Biochemist: The target is an actinomycete thioredoxin, with a tryptophan just before its catalytic cysteines. Its sequence: MATQTLTQQNFDEVITGNDVVLVDFWASWCGPCRSFAPTFEASSEKHTDVVHGKVDTEAEQGLAAAANIRSIPTIMAFREGVLVFAQPGALPPAALEDLVTQVKGLDMDEVRKQIAEQASAAE

The starting antibody Fv: VH: EVQLLESGGGLVQPGGSLRLSCAASGFTISEDDTSWVRQAPGKGLEWVSAIYVFRGRTYYADSVKGRFTISRDNSKNTLYLQMNSLRAEDTAVYYCAKDPDNGDYFSFWGQGTLVTVSS VL: DIVMTQSPDSLAVSLGERATINCKSSQSHYPVINLFENLAWYQQKPGQPPKLLIYWDYYQESGVPDRFSGSGSGTDFTLTISSLQAEDVAVYYCQQSDISRDTFGQGTKVEIK

Structure prediction before any mutation:
């Protein structure tokens, strides 16, 4: 599956409608973003069961602000609609493969339990 | 090949000013994040400042905020650190540093330039 | 602000033995759940700039010997040198980045016993 453009209009639908979603926040004038794009595309062709979304931060400034993007590229991963990874920086191919493997291997009952505990502690 | 070369260090009196330069090669300074990190003699590493390509945002450690200014000249592919109102505690080796992936860690470092602030 | 505290400040280990360096952050830097911590380890020898060893907790930088490994979670992190070599005598720093600033630990000096 090729990469999919994400916008403010479709972002929530894609995130909640798919088991695993990876998101690359990028811009055309960002050197590391351009260097990473082939790696992300290759991953999308190998892992057809994983949605690989791209957000152009110049076109989607509201979405980038809502996601608290302060550096690009930023890679996010969602499992069952839950944000489980957010890091600045492009990923080497091996690290991106490992990310996919780890996201798929998450015990989402445990993840949701941890989120609930963190929310209670913050209150 | 990524290379970073600092220059402009030297001896300066307290209250004085100095501008450090970091000549970059192997990448385009306007397209990558870059930082200044310093190390006082016999002490550990201290992050000083960064300039991010995203929105051209600049960030500073509290110890230098208001006195130091990070900038770049894209035509010279050079990063700068303008240091004003210098204090004895600013005495350090100053490195420019970057990660080619913009990952907020530093895989490439210059050799550093020494700034000495003393009477 | 995040404070990174390393322990011990100094460590003496026999050649071929395991060296363990700990790093603790004063707070977690990610907002909810994060599979990888944004923590790096550096080696610095006298008169040289730091050299990146480990990023994202446990990923080795290219060219770093397999004897270096990182681990940890939340606020507690460890760098391990499984079999200390003479060339590993250096000061080691951890670093955790906040999105708007980076913070280093104070350093741990590793020596041959």
């Amino acid at each position: 599956m090729a990469t999919q453009t994400l916008t403010q209009q479709n972002f929530d639908e894609v995130i909640t409608g798919n088991d695993v979603v990876l998101v690359d926040f990028w811009a055309s004038w960002c050197g590391p973003c351009r260097s990473f794009a082939p790696t992300f595309e290759a991953s999308s062709e190998k892992h057809t069961d994983v949605v690989h979304g791209k957000v152009d931060t110049e076109a989607e400034q509201g979405l980038a602000a809502a996601a608290n993007i302060r550096s690009i590229p930023t890679i996010m991963a969602f499992r069952e609609g839950v944000l489980v990874f957010a890091q600045p920086g492009a990923l080497p191919p091996a690290a991106l493969e490992d990310l996919v493997t780890q996201v798929k291997g998450l015990d989402m009952d445990e993840v949701r339990k941890q989120i609930a505990e963190q929310a209670s502690a913050a209150e | 090949e990524v290379q970073l070369l600092e220059s402009g260090g030297g001896l300066v009196q307290p209250g004085g000013s100095l501008r450090l330069s970091c000549a970059a090669s192997g990448f385009t300074i306007s397209e990558d994040d870059t930082s200044w990190v310093r190390q006082a003699p016999g002490k550990g590493l201290e992050w000083v400042s960064a300039i991010y390509v995203f929105r051209g945002r600049t960030y500073y450690a509290d110890s230098v905020k208001g006195r130091f200014t990070i900038s770049r000249d894209n035509s010279k592919n050079t990063l700068y650190l303008q240091m004003n109102s210098l204090r004895a505690e600013d005495t350090a080796v100053y490195y420019c540093a970057k990660d080619p992936d913009n990952g907020d860690y530093f895989s490439f470092w210059g050799q550093g330039t020494l700034v000495t602030v003393s009477s | 602000d995040i404070v990174m505290t390393q322990s011990p400040d100094s460590l003496a280990v026999s050649l071929g033995e395991r060296a363990t360096i700990n790093c603790k952050s004063s707070q977690s830097h990610y907002p909810v759940i994060n599979l990888f911590e944004n923590l790096a380890w550096y080696q610095q020898k006298p008169g040289q700039p730091p050299k990146l060893l480990i990023y994202w907790d446990y990923y080795q930088e290219s060219g770093v010997p397999d004897r270096f490994s990182g681990s940890g979670s939340g606020t507690d992190f460890t760098l391990t040198i499984s079999s200390l070599q003479a060339e590993d005598v250096a000061v080691y720093y951890c670093q955790q980045s906040d999105i708007s600033r980076d913070t280093f630990g104070q350093g741990t000096k590793v020596e041959i016993k």

Structural biologist: All structures and binding effects here are computed, not measured. Numbering runs sequentially along each chain. Antibody residues are marked heavy or light; the rest, like that tryptophan, W29, are the target's. Each candidate is compared with the template, the best design so far.

Biochemist: Heavy F54 rests against T57, I69, R70 and I72; heavy G103 and light N38 graze P88. Do heavy F54→R, heavy G103→M and light N38→Y improve binding?

Structural biologist: No, predicted binding is far worse. The methionine reaches G89 and A90, and the tyrosine Q87 and P88. The arginine keeps only I69 and I72, where charge may suit less well than a ring.

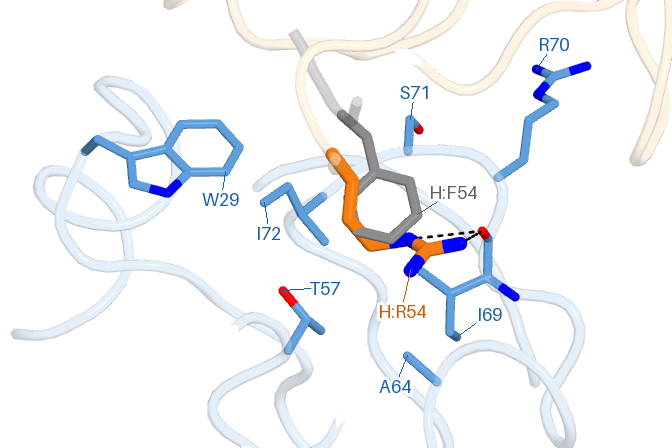
Heavy F54→R near I69 and I72, with the old side chain gray, the new orange and the target blue. In every panel, a dashed line is a polar contact in that particular model; the text follows the consensus of the predictions, so the two can differ.

Biochemist: Heavy E31 bonds to G31 and R34; light L35 contacts V84, Q102 and V103. Do heavy E31→L, heavy G103→L and light L35→I retain, exceed or fall short of the template's binding?

Structural biologist: They fall short in the prediction. Light I35 meets F85 and Q102, and heavy L103 meets G89 and A90. Heavy L31 loses both the backbone bond and the R34 salt bridge, a possible cost.

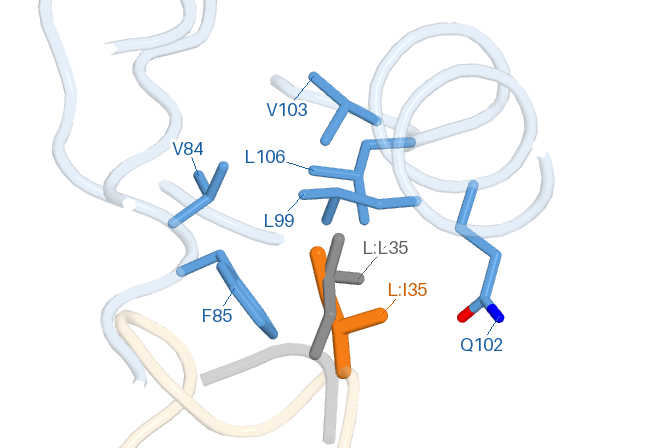
Light L35→I near V84, F85 and Q102.

Biochemist: Heavy G103 only brushes P88 and G89. Does heavy G103→L alone reduce affinity?

Structural biologist: Yes, predicted affinity drops. Leucine lies against G89, but this CDR-H3 position probably needs glycine's smallness or flexibility. That could contribute to both earlier losses.

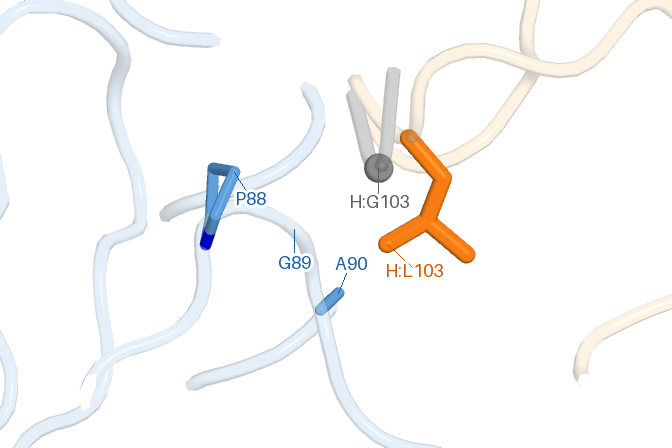
Heavy G103→L beside P88, G89 and A90.

Biochemist: Light I99 touches R70. Does light I99→Y strengthen or weaken the complex?

Structural biologist: Neither, as modelled. Tyrosine adds P88, while heavy N102 loses its backbone bond to G89, perhaps an even trade.

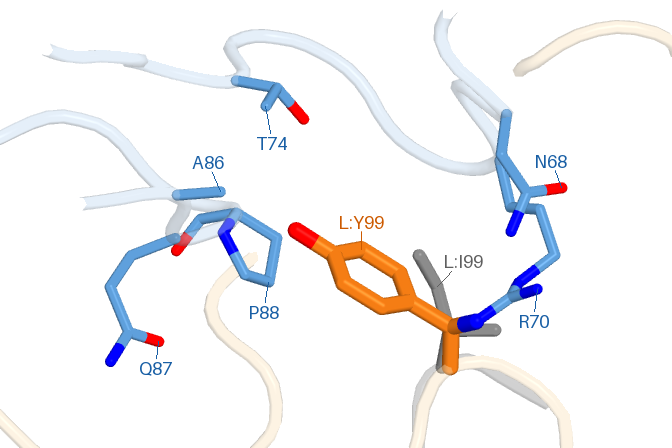
Light I99→Y near R70 and P88.

Biochemist: In CDR-L1, light P31 grazes Q118; light F36 contacts F85, L99 and Q87. Do light P31→L and light F36→L help it stick?

Structural biologist: Yes, predicted binding improves, and this becomes the template. Light L31 reaches L83 and F85, and light L36 keeps F85. Leucines plausibly suit this hydrophobic strand, though neither change is isolated.

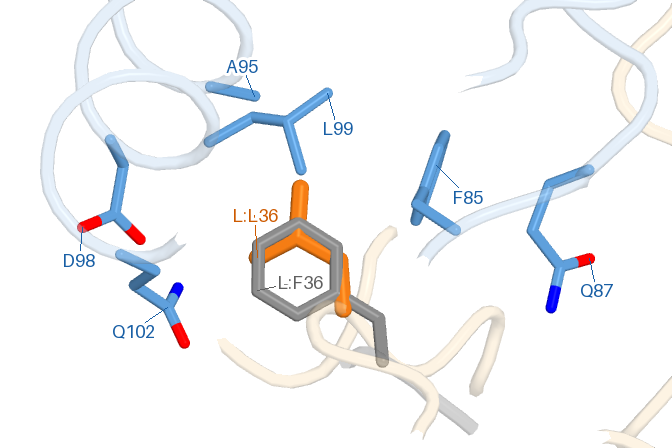
Light F36→L near F85 and L99.

Biochemist: Heavy D33 hydrogen-bonds to S71; light S100 skims R70. How do heavy D33→N and light S100→G compare with the template?

Structural biologist: They retain its predicted binding. The glycine makes no stable contact, and asparagine preserves the S71 bond, so the charge seems dispensable.

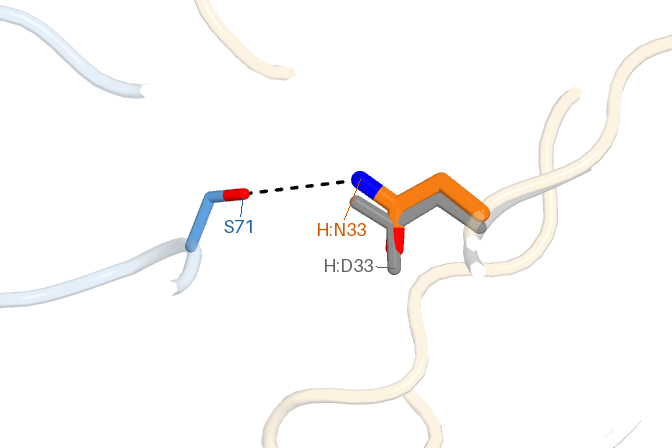
Heavy D33→N beside S71.

Biochemist: Light L35 now contacts V84, L99, Q102, V103 and L106, and heavy G103 still brushes G89. Do heavy G103→K and light L35→H lower affinity?

Structural biologist: Yes, sharply, in the prediction. Histidine keeps only Q102. Lysine bonds to the A90 backbone but again replaces the glycine, a likely contributor.

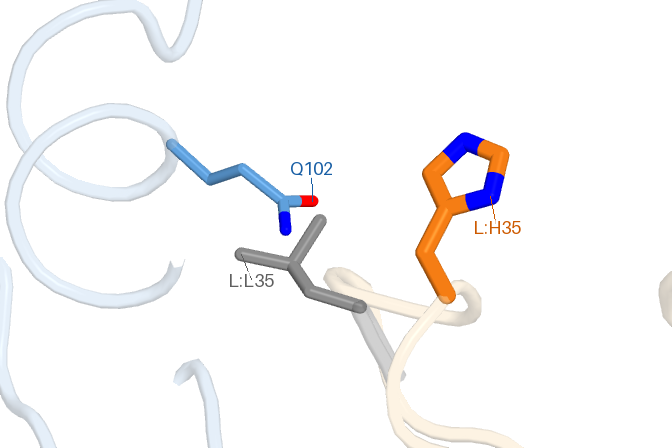
Light L35→H near Q102, with the old binder overlaid on the new pose.

Biochemist: Heavy Y52 lies against R70 and S71, light N34 skims V84 through Q87, and light L36 touches F85. Is the complex stronger or weaker with heavy Y52→G, light N34→H and light L36→S?

Structural biologist: Much weaker, as computed. The glycine loses its contacts, the histidine only grazes Q102, and the serine trades F85 for a backbone bond to Q87. Lost packing on both chains may explain it.

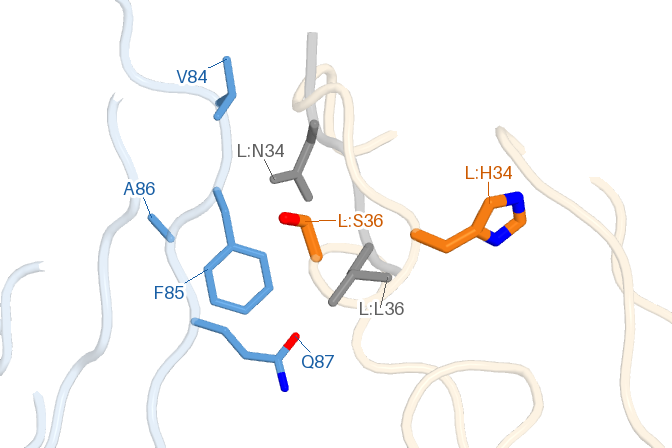
Light L36→S and light N34→H near F85 and Q87, with the old binder overlaid on the new pose.

Biochemist: Heavy P100 grazes P32, light N34 skims the strand, and light Y59 covers and bonds to A94 and A95. Do heavy P100→G, light N34→D and light Y59→N bind better?

Structural biologist: No, far worse by prediction. The first two lose contact, light N59 hardly reaches the helix, and heavy D101 releases A90. A looser CDR-H3 or the missing ring could be responsible.

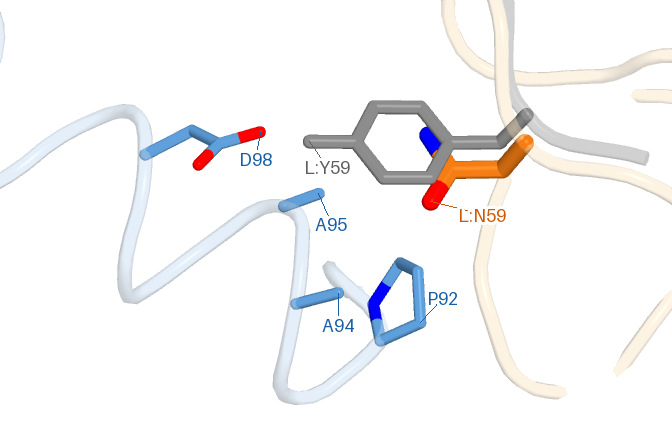
Light Y59→N near A94 and A95.

Biochemist: Heavy D32, in CDR-H1, touches P32. Does heavy D32→Y match, exceed or trail the template?

Structural biologist: It exceeds it in predicted binding and becomes the template. Tyrosine covers both G31 and P32, between the catalytic cysteines. That nonpolar surface probably prefers a ring to a carboxylate.

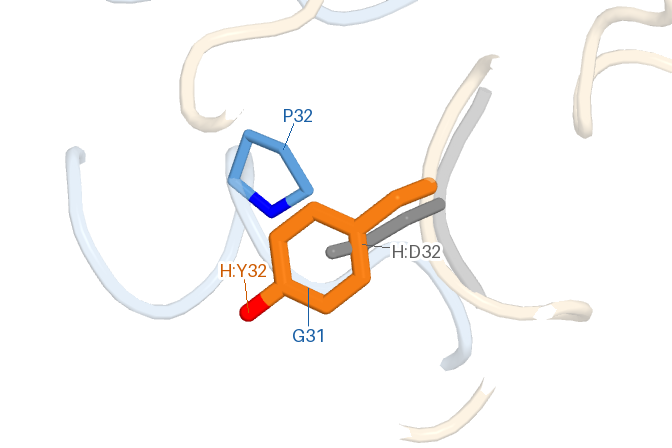
Heavy D32→Y beside G31 and P32.

Biochemist: Heavy D33 bonds to S71, and heavy Y52 contacts R70 and S71. Do heavy D33→Y and heavy Y52→L cost affinity?

Structural biologist: Yes, predicted affinity falls steeply. The new tyrosine finds no stable partner and the leucine scarcely reaches the loop, suggesting the hydrogen bond, the original ring or both matter.

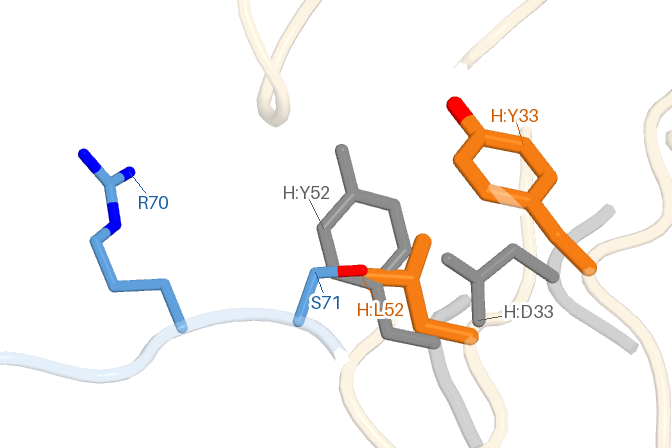
Heavy Y52→L and heavy D33→Y near R70 and S71.

Biochemist: Heavy F54 spans T57 and I69 through I72; light L31 touches L83 and F85. Do heavy F54→P and light L31→M strengthen or weaken the complex?

Structural biologist: They weaken it greatly in the model. Methionine swaps L83 for Q87. Proline loses T57 and I69, probably being too short to stand in for the ring.

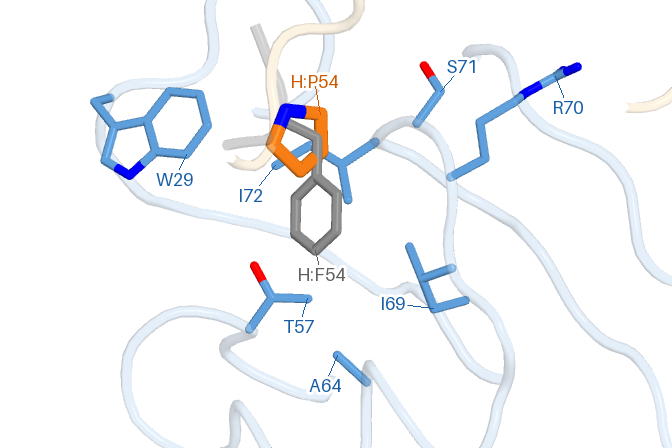
Heavy F54→P near T57, I69 and I72.

Biochemist: Light L31 touches L83 and F85, light L36 touches F85, L91 and A95, and light Y59 bonds to A94 and A95. Do light L31→G, light L36→I and light Y59→F improve binding?

Structural biologist: No, predicted binding stays about level. Glycine leaves the strand, but light Y30 gains contacts there, perhaps compensating. Isoleucine keeps F85 and A95. Phenylalanine covers P92, A94 and A95, so the hydroxyl looks optional.

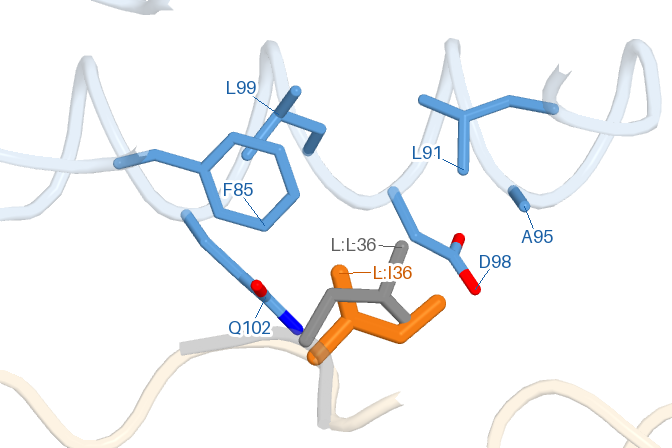
Light L36→I near F85 and A95.

Biochemist: Light I99 now touches R70 and P88. Does light I99→N retain the template's binding?

Structural biologist: Yes, as predicted. Asparagine gives up P88 and hydrogen-bonds to R70. With tyrosine also neutral, this position seems permissive.

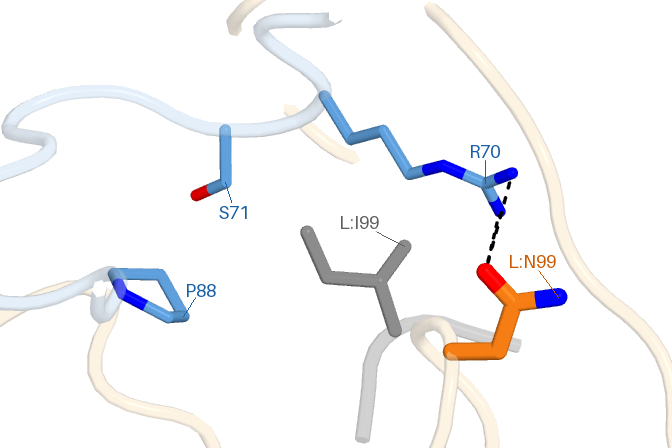
Light I99→N near R70 and P88.

Biochemist: Light L35 sits against V84, F85 and Q102. Does light L35→R reduce affinity?

Structural biologist: No, computed affinity seems steady. Arginine only brushes Q102, while light V32 picks up V84 and L106. The loop may adapt, so the earlier losses need not stem from replacing this leucine.

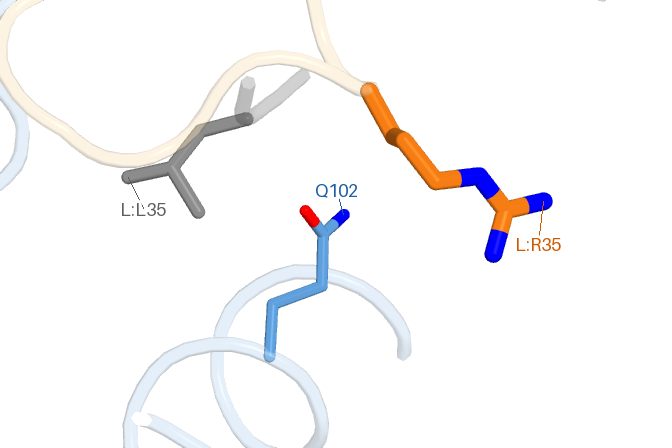
Light L35→R near Q102, with the old binder overlaid on the new pose.

Biochemist: Heavy V53 touches W29, light V32 touches V111, Q114 and I115, and light Y58 currently has no stable contact. Do heavy V53→A, light V32→G and light Y58→K strengthen or weaken the complex?

Structural biologist: They strengthen it in the prediction, giving a new template. Alanine keeps W29, which heavy F54 now also reaches. Glycine loses its contacts, but light L31 takes over I115. Lysine forms a salt bridge with D98, a plausible gain that cannot be separated from the others.

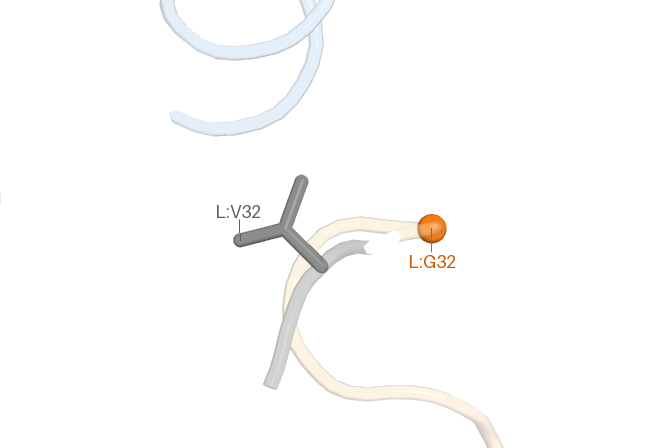
Light V32→G, with the old binder overlaid on the new pose and no target residue close enough to draw.

Biochemist: Which design is best overall?

Structural biologist: That one, carrying heavy D32→Y and V53→A with light P31→L, V32→G, F36→L and Y58→K. It is predicted to bind far better than the start, with a confidently modelled interface. Its sequence: VH: EVQLLESGGGLVQPGGSLRLSCAASGFTISEYDTSWVRQAPGKGLEWVSAIYAFRGRTYYADSVKGRFTISRDNSKNTLYLQMNSLRAEDTAVYYCAKDPDNGDYFSFWGQGTLVTVSS VL: DIVMTQSPDSLAVSLGERATINCKSSQSHYLGINLLENLAWYQQKPGQPPKLLIYWDKYQESGVPDRFSGSGSGTDFTLTISSLQAEDVAVYYCQQSDISRDTFGQGTKVEIK

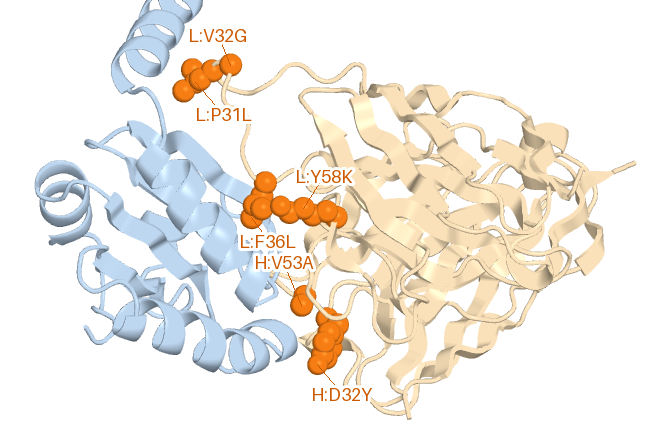
The final complex, target pale blue and binder pale orange, with side chains that differ from the start as orange spheres.

Biochemist: So what does this target want?

Structural biologist: On the heavy chain, the predictions favor tyrosine at 32 over G31 and P32, and glycine at 103. Less directly, they favor rings at heavy 52 and 54 along the I69 to I72 loop, and a small hydrogen-bonding residue at heavy 33 for S71. Heavy E31 pairs with R34, while heavy D101 and N102 hold the backbone at A90, G89 and I72.

On the light chain, they favor a hydrophobic residue at 36 against F85, a ring at 59 over A94 and A95, and possibly a positive charge at 58 facing D98. Light 35 and 99 tolerate quite different side chains.

Avoid bulk at heavy 103, and be wary of removing the rings at heavy 52, heavy 54 and light 59, although those were only ever removed alongside other changes.